Designing a minibinder against phage tail assembly chaperone G

The target is phage tail assembly chaperone G from Weissella ceti, and the sequence used here may be a single domain of it.

Target sequence: MLEIKIRNLETGKDELVTKDFISLREVIKWLEYEEKLASIFAQQAEWELYVKRANDGDNMDDVPVPEVPDIPSSTEIFKERLRMIADLFNDKRVTVDALLEGANAMDKIIPYVQTYVMDQYSKNDKREVPGKD

Starting binder sequence: SKEVIEPLKEAIEVLEEILEEAEEEKEEEGGDGGEDVDSLEIKIFEIEEQLSTLIHALQFLIRIEEREEN

Predicted structure:
Amino acid sequence: MLEIKIRNLETGKDELVTKDFISLREVIKWLEYEEKLASIFAQQAEWELYVKRANDGDNMDDVPVPEVPDIPSSTEIFKERLRMIADLFNDKRVTVDALLEGANAMDKIIPYVQTYVMDQYSKNDKREVPGKD
Amino acid sequence: SKEVIEPLKEAIEVLEEILEEAEEEKEEEGGDGGEDVDSLEIKIFEIEEQLSTLIHALQFLIRIEEREEN
């Protein structure tokens, strides 16, 4: 069961919001965003490699110039991931603003939710292998 | 699909090289708590987050491919 704690700043009380059932549609929506972001970062890596080769003095005459990607700022990515969390819970108490104002930074809710959602589809058994060490 | 997997692998390799260079630069400036070390730590953190995103996406795409084949 997915759980997040949000302090209601008007009352000063912590509210526990839960999400019990995560559908395949909700998992795919999350994956589509993360794959889009990964594609943008891959494009940035291609651009950085091109620049590095040019700066190292390689002959770039026959190398196509990659498109420079429109990389969102770290703040934009952070807020978009909060929006993904709010959409996932589909609860009036869980909005981007509610998370920004009332979610404790030490709870690390973005990596928590990201891991939880992706584990729903993955058969990733990453327990340590017994007997190796 | 496979046409997405190879660009992700290539991007991971590039970012790993950039991360290694940033870590070497941090060690060269490491010592008496310069503010330049803090800037490099932020850069390293950002590259590690980008790598985590790429690796996670790659793992899911590989798993999806395996399930569809079975």
């Amino acid at each position: 069961m997915l759980e997040i704690k949000i302090r209601n700043l008007e009352t000063g009380k912590d509210e526990l919001v839960t999400k019990d059932f995560i559908s395949l549609r909700e998992v795919i929506k999350w994956l589509e965003y993360e794959e889009k972001l990964a594609s943008i970062f891959a494009q940035q890596a291609e651009w950085e490699l091109y620049v590095k080769r040019a700066n190292d003095g390689d002959n770039m005459d026959d190398v196509p110039v990659p498109e420079v990607p429109d990389i969102p700022s770290s703040t934009e990515i952070f807020k978009e991931r909060l929006r993904m969390i709010a959409d996932l819970f589909n609860d009036k108490r869980v909005t981007v603003d509610a998370l920004l104002e009332g979610a404790n930074a030490m709870d690390k809710i973005i990596p928590y939710v990201q891991t939880y959602v992706m584990d729903q589809y993955s058969k990733n058994d990453k327990r340590e292998v017994p007997g190796k060490d | 699909s496979k046409e997405v997997i190879e660009p992700l692998k290539e991007a991971i390799e590039v970012l790993e090289e950039i991360l290694e260079e940033a870590e070497e630069e941090k060690e060269e400036e490491g010592g008496d708590g310069g503010e330049d070390v803090d800037s490099l730590e932020i850069k390293i953190f950002e590259i590690e987050e980008q790598l985590s995103t790429l690796i996670h996406a790659l793992q899911f795409l590989i798993r999806i491919e395996e399930r569809e084949e079975n």

The site is mostly helical. It takes in target residues along the stretch from Leu31 to Lys52, together with Ser74, Arg81 and several residues from Gln114 to Asp125. The binder has 70 residues and two helices, and at the outset it cannot be placed reliably on the target.

All structures and outcomes here are computed, with each verdict resting on a predicted interface instead of an experiment. Every mutation is in the binder, and each mutant is made from and compared with the baseline, meaning the best design so far.

1. Ile18 to Leu, in helix 1, with Arg63 to Lys, in helix 2, leaves predicted binding about the same. Both mutations are conservative, one keeping a hydrocarbon side chain and the other a positive charge. The binder's placement remains uncertain, and the starting design stays as the baseline.

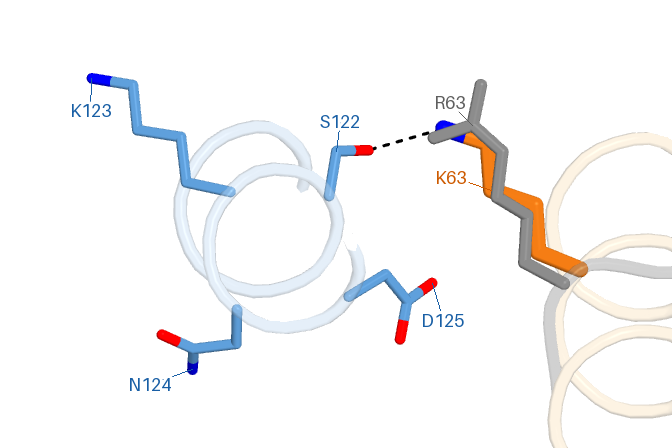
Arg63 to Lys is shown with the old side chain in gray, the new one in orange, and target Ser122, Lys123, Asn124 and Asp125 in blue. Each close-up shows one of several predicted models, with close polar atoms joined by dashes; the description keeps to bonds found in a majority of the models.

2. Pro7 to Ala with Leu15 to Asp, both in helix 1, gives a poorer predicted binder. Neither version docks reliably, so contacts cannot explain it. Alanine usually suits a helix, whereas aspartate is a weak helix former and here replaces hydrophobic surface with a charge, which may be the cost.

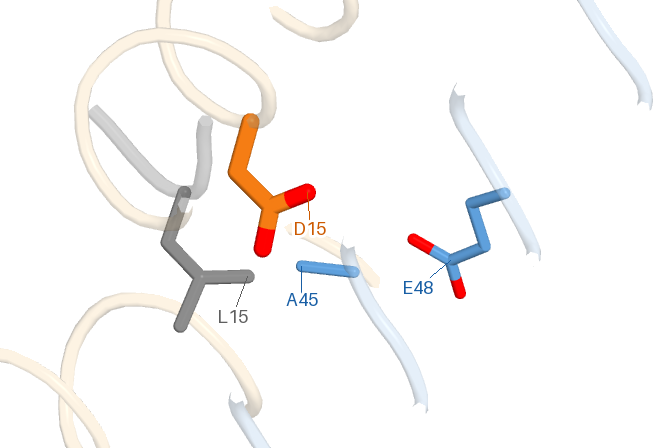
Leu15 to Asp is shown with target Ala45 and Glu48.

3. Phe60 to Ile with Arg63 to Lys, both in helix 2, is computed to be unfavorable. There are no dependable contacts to compare. The lysine also appears in the neutral mutant 1, which casts some suspicion on the loss of the aromatic ring, although neither mutation is tested alone.

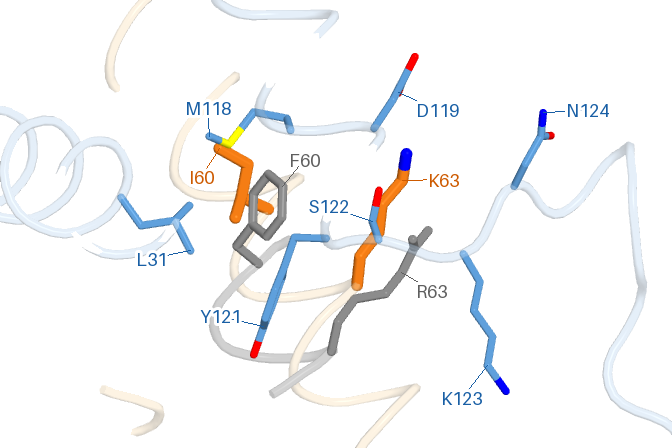
Phe60 to Ile and Arg63 to Lys appear with target residues including Leu31, Met118, Asp119 and Ser122.

4. The mutant combining Glu17 to Tyr in helix 1 with Leu54 to Phe and Arg67 to Thr in helix 2 is predicted to bind more weakly. It gains two bulky rings and loses two charges, but with the docking unsettled the cause cannot be traced.

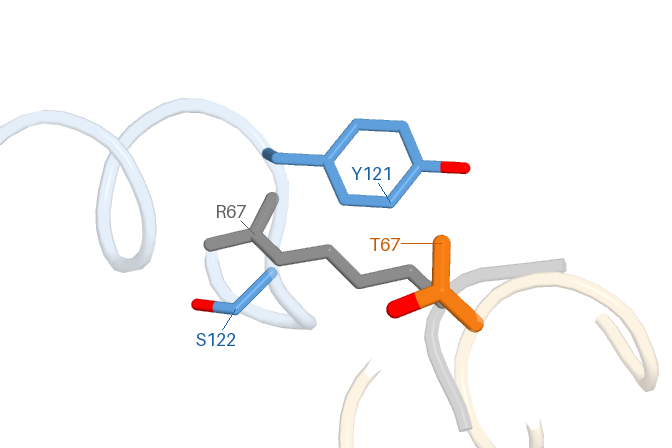
Arg67 to Thr is shown with target Tyr121 and Ser122, the old binder superimposed on the new pose.

5. Ala11 to Arg, in helix 1, with Arg63 to Ile is disfavored by the calculation. A methyl group becomes a long charged chain at one position, and a charged chain becomes a branched hydrocarbon at the other. Either could be responsible, and the complex is too uncertain to say which.

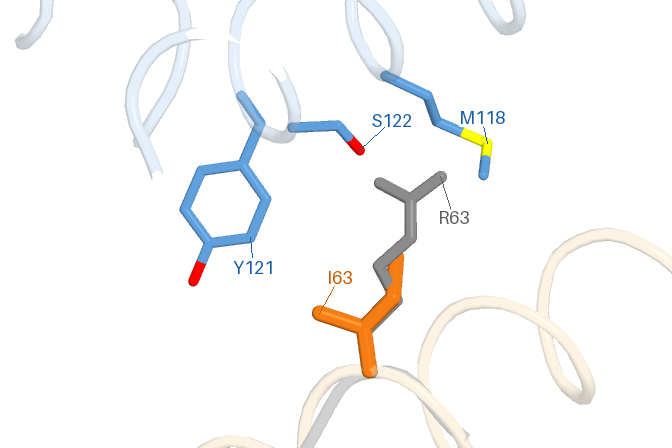
Arg63 to Ile is shown with target Met118, Tyr121 and Ser122, the old binder overlaid on the new pose.

6. With Thr53 to Lys and Phe60 to Ile, both in helix 2, the modelled interface deteriorates. No trustworthy contacts emerge. Isoleucine at position 60 again accompanies a loss, though exchanging a small hydroxyl side chain for a long lysine may carry its own penalty.

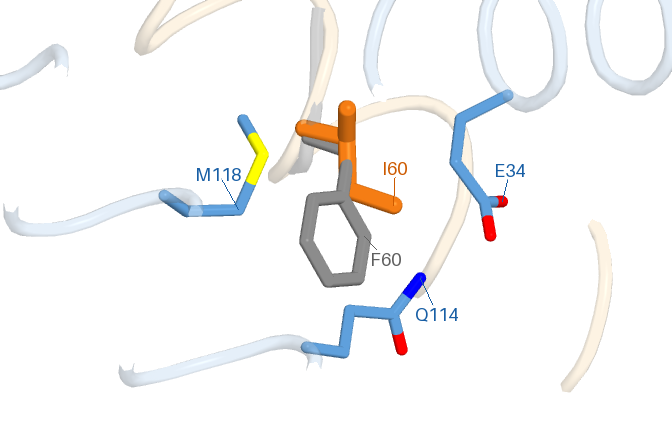
Phe60 to Ile appears with target Glu34, Gln114 and Met118, the old binder aligned to the new pose.

7. Ala11 to Leu with Ile18 to Asn makes a poorer predicted binder. Helix 1 gains bulk at one position and trades hydrocarbon for a polar amide at another. The binder still has no settled position, so the structure offers no explanation.

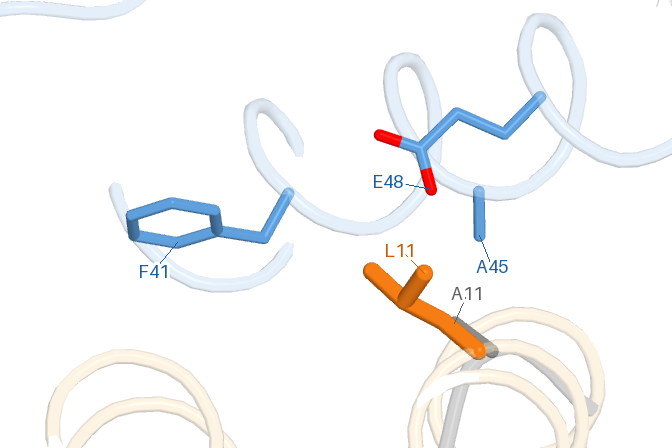
Ala11 to Leu is shown with target Phe41, Ala45 and Glu48, the old binder superimposed on the new pose.

8. Leu15 to Met and Glu17 to Phe in helix 1, with Leu61 to Phe in helix 2, are computed to be roughly neutral. Both leucines give way to other nonpolar residues, and a charge becomes a ring. The added hydrophobic surface does not settle the docking, and the baseline is unchanged.

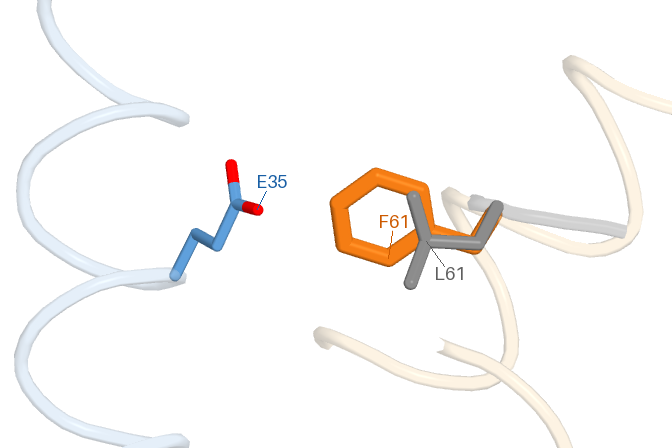
Leu61 to Phe is shown with target Glu35.

9. Pro7 to Ser with Leu54 to Asp is computed to be unfavorable. Contacts remain unreliable, but general chemistry suggests a reason: aspartate is costly to bury where leucine would sit comfortably, and it may also weaken helix 2.

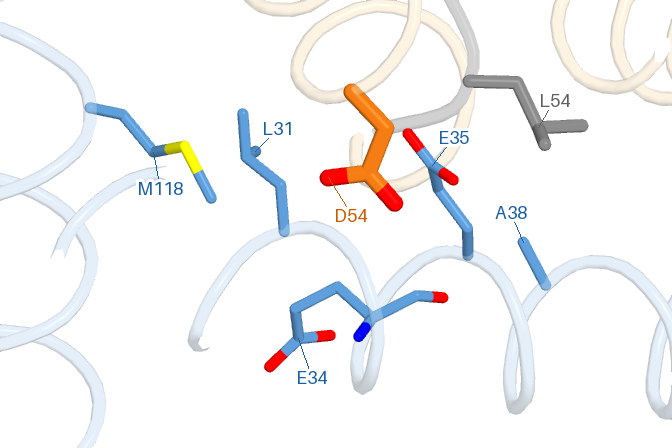
Leu54 to Asp appears with target Leu31, Glu34, Glu35, Ala38 and Met118, the old binder overlaid on the new pose.

10. The mutant carrying Ala11 to Val, Glu17 to Asp and Glu21 to Asp is predicted to bind more weakly. Each new residue favors a helix less than the old one, so helix 1 may be destabilized. No dependable complex is available to check this, and the starting design remains the baseline.

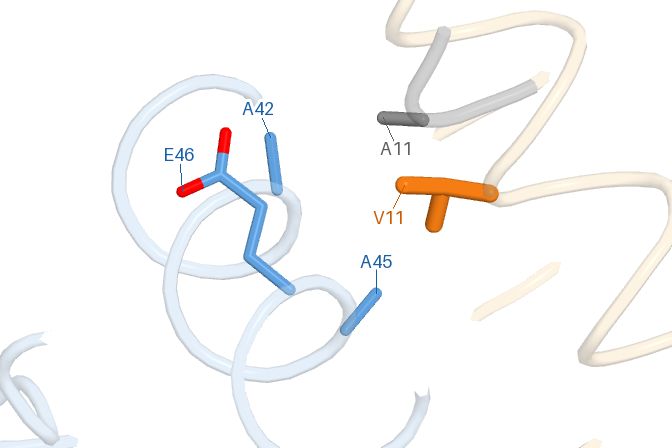
Ala11 to Val is shown with target Ala42, Ala45 and Glu46.

11. Ile18 to Leu with Ala57 to Met gives a better predicted binder, and the complex now takes a definite shape. Leu18 in helix 1 rests against target Glu48, while Met57 in helix 2 lies across target Glu34, Glu35 and Ala38. A flexible methionine can plausibly cover the alanine and the hydrocarbon stems of the glutamates more fully than a methyl group can. Leu18 also appears in the neutral mutant 1, which hints that the methionine matters more without isolating it. Both mutations enter the baseline.

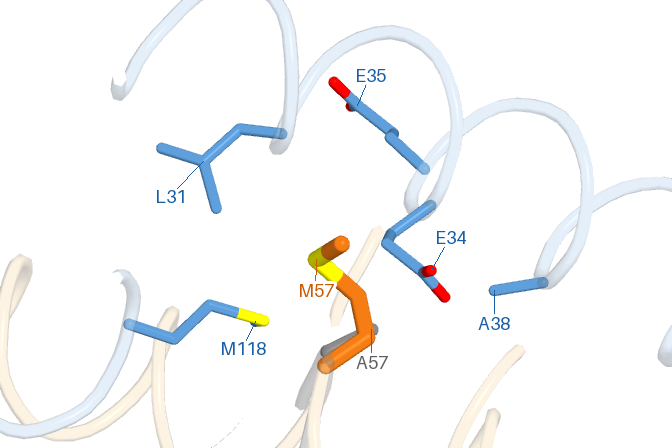
Ala57 to Met is shown with target Leu31, Glu34, Glu35, Ala38 and Met118.

12. Thr53 to Leu with His56 to Tyr, both in helix 2, is disfavored by the calculation. In the baseline, Thr53 nestles among target Leu37, Ala38 and Phe41 and hydrogen bonds to target Arg81, while His56 hydrogen bonds to target Gln114. The mutant no longer docks reliably. Leucine lacks the threonine hydroxyl, and tyrosine is longer than histidine, so either may spoil a close polar fit. Neither is kept.

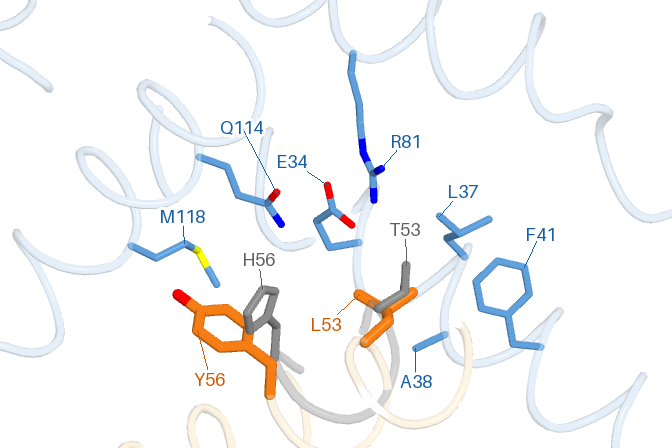
Thr53 to Leu and His56 to Tyr appear with target residues including Leu37, Ala38, Phe41, Arg81 and Gln114.

13. With Val4 to Lys and Leu8 to Tyr in helix 1, and Ser39 to Ala in helix 2, the modelled interface improves greatly. Leu8 only grazes target Ala38, whereas Tyr8 covers target Ala38 and Ala42 and hydrogen bonds to target Ser39. Lys4 bonds to the same serine, where Val4 has no lasting contact. The binder's own position 39 has no steady partner before or after. Tyrosine seems well suited here, with a ring to lie over small alanines and a hydroxyl for the serine, but the gain belongs to the three mutations together. All are carried forward.

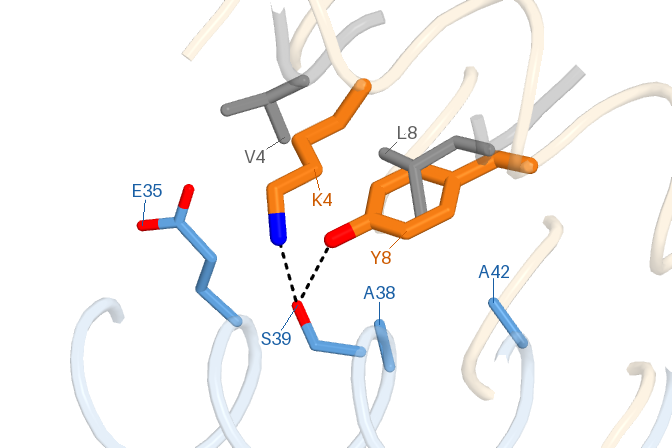
Leu8 to Tyr and Val4 to Lys are shown with target Glu35, Ala38, Ser39 and Ala42.

14. Ala11 to Gln with Arg67 to Leu makes a far poorer predicted binder. In the baseline, Ala11 sits against target Ala42, and Arg67 lies along target Ser122 and Lys123, hydrogen bonding to their backbone. The mutant loses its defined placement and is set aside. Glutamine may be too large for the close meeting of two alanines, and a leucine side chain cannot donate hydrogen bonds.

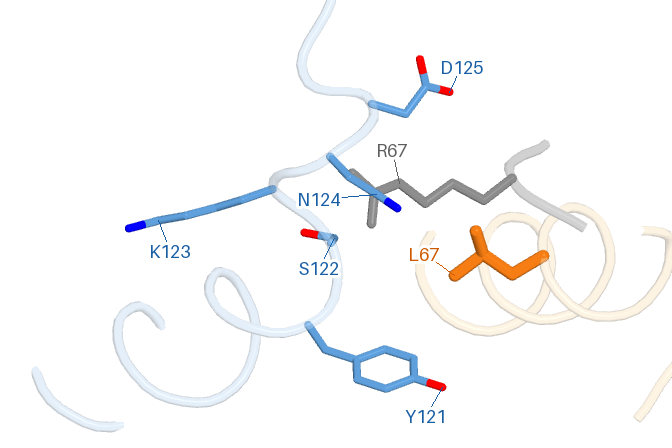
Arg67 to Leu is shown with the target segment from Tyr121 to Asp125.

15. The mutant with Glu10 to Lys and Leu15 to Lys, both in helix 1, is predicted to bind more tightly. Lys15 keeps the contact that leucine makes with target Ala45, and adds a hydrogen bond to target Gln44 and a salt bridge to target Glu48. Its hydrocarbon stem apparently stands in for leucine while its charged tip reaches polar partners. The loss in mutant 2, with a short, negative aspartate here, fits that reading. Position 10 has no consistent contact in either form, though reversing its charge may help near an acidic target surface. Both lysines join the baseline.

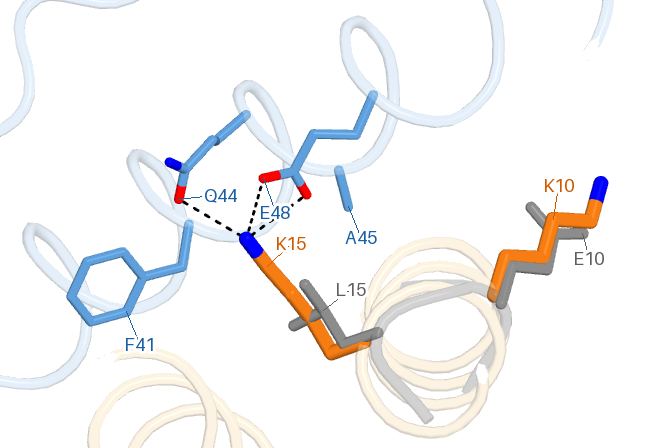
Leu15 to Lys and Glu10 to Lys appear with target Phe41, Gln44, Ala45 and Glu48.

16. Phe45 to Tyr, Ile64 to Glu and Glu69 to Asn, all in helix 2, leave the modelled interface about as good as before. Phe45 only brushes target Ser74, and tyrosine finds no stable partner. Position 69 has none in either form, nor does Ile64. Glu64 comes near the like charge of target Asp125, with no evident net penalty. These positions seem peripheral, and the baseline is retained.

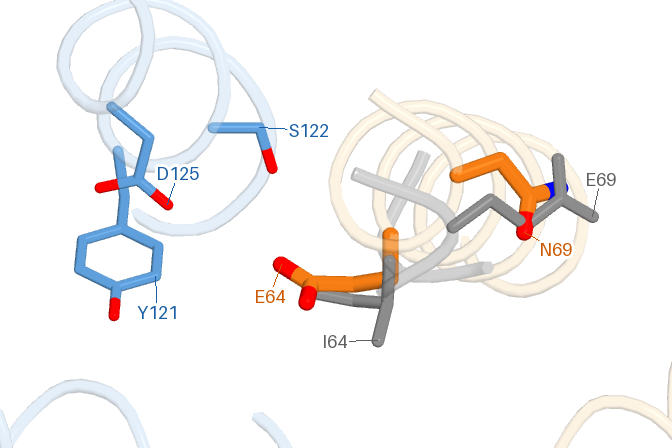
Ile64 to Glu and Glu69 to Asn are shown with target Tyr121, Ser122 and Asp125.

17. Leu54 to Ala with Arg67 to Tyr is computed to be strongly unfavorable. Leu54 fits against target Ala38, Phe41 and Ala42, whereas alanine scarcely reaches the first of these. Arg67, which in this baseline forms a salt bridge with target Asp125, gives way to a tyrosine that merely skims target Asn124. Elsewhere, binder Glu49 loses its hydrogen bond to target Ser74, and binder Phe60 leaves target Met118. This suggests that helix 2 loosens along much of its length. The mutations are dropped.

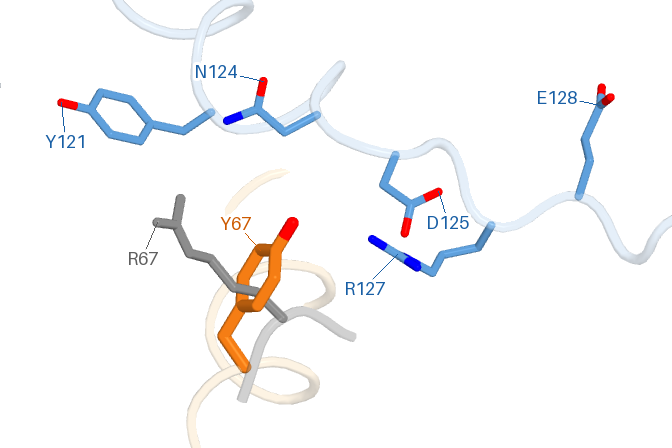
Arg67 to Tyr is shown with target Tyr121, Asn124, Asp125, Arg127 and Glu128.

18. Glu46 to Pro with Leu54 to Val is heavily disfavored by the calculation, and the docking becomes uncertain. Glu46 has only a glancing contact with target Ser74, but proline lacks a backbone amide hydrogen and can disrupt helix 2. Valine is shorter than leucine and may fail to span target Ala38, Phe41 and Ala42. The two effects cannot be separated, and neither mutation is kept.

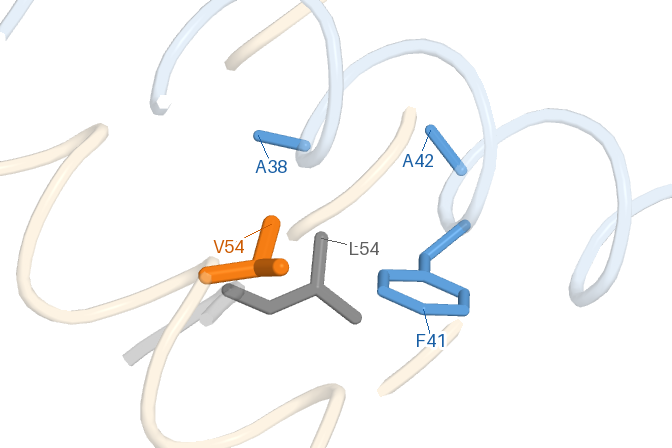
Leu54 to Val is shown with target Ala38, Phe41 and Ala42.

The best design overall is mutant 15, a far better predicted binder than the start, with a confidently modelled interface. It carries Val4 to Lys, Leu8 to Tyr, Glu10 to Lys, Leu15 to Lys, Ile18 to Leu, Ser39 to Ala and Ala57 to Met.

Final binder sequence: SKEKIEPYKKAIEVKEELLEEAEEEKEEEGGDGGEDVDALEIKIFEIEEQLSTLIHMLQFLIRIEEREEN

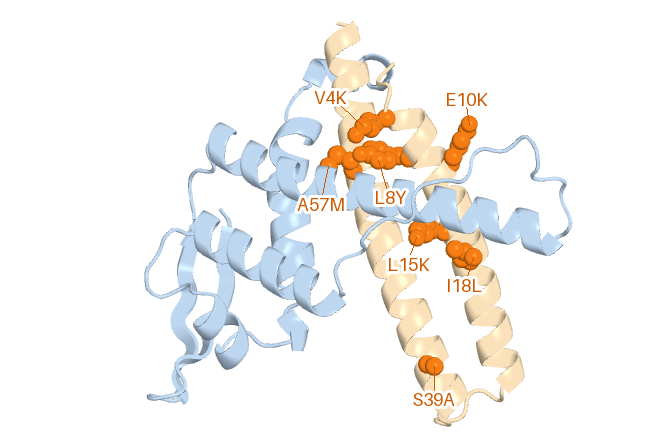
The whole final complex is shown with the target in pale blue, the binder in pale orange, and side chains that differ from the start as orange spheres.

The predictions favor a binder that covers the nonpolar strip of target Ala38, Phe41, Ala42 and Ala45 with closely fitted side chains. On helix 1, that means a ring with a hydroxyl at position 8, a small residue at 11 and aliphatic residues at 14 and 18. On helix 2, it means a small hydrogen-bonding residue at 53, leucine at 54 and a long, flexible nonpolar chain at 57. An aromatic ring at 60 extends the packing to target Leu31 and Met118.

Around this core, the predictions favor complementary charges. Binder Lys15 pairs with target Glu48, binder Glu17 and Glu21 with target Lys52, and binder Arg63 and Arg67 with target Asp119 and Asp125, respectively.

Because every mutant combines mutations, the preferences at single positions are inferences. Taken together, the predictions argue against enlarging binder Ala11, changing the size or polarity of Leu54, removing the ring of Phe60, giving up the polar contacts of Thr53 or Arg67, placing an acid at position 15, or putting proline within helix 2.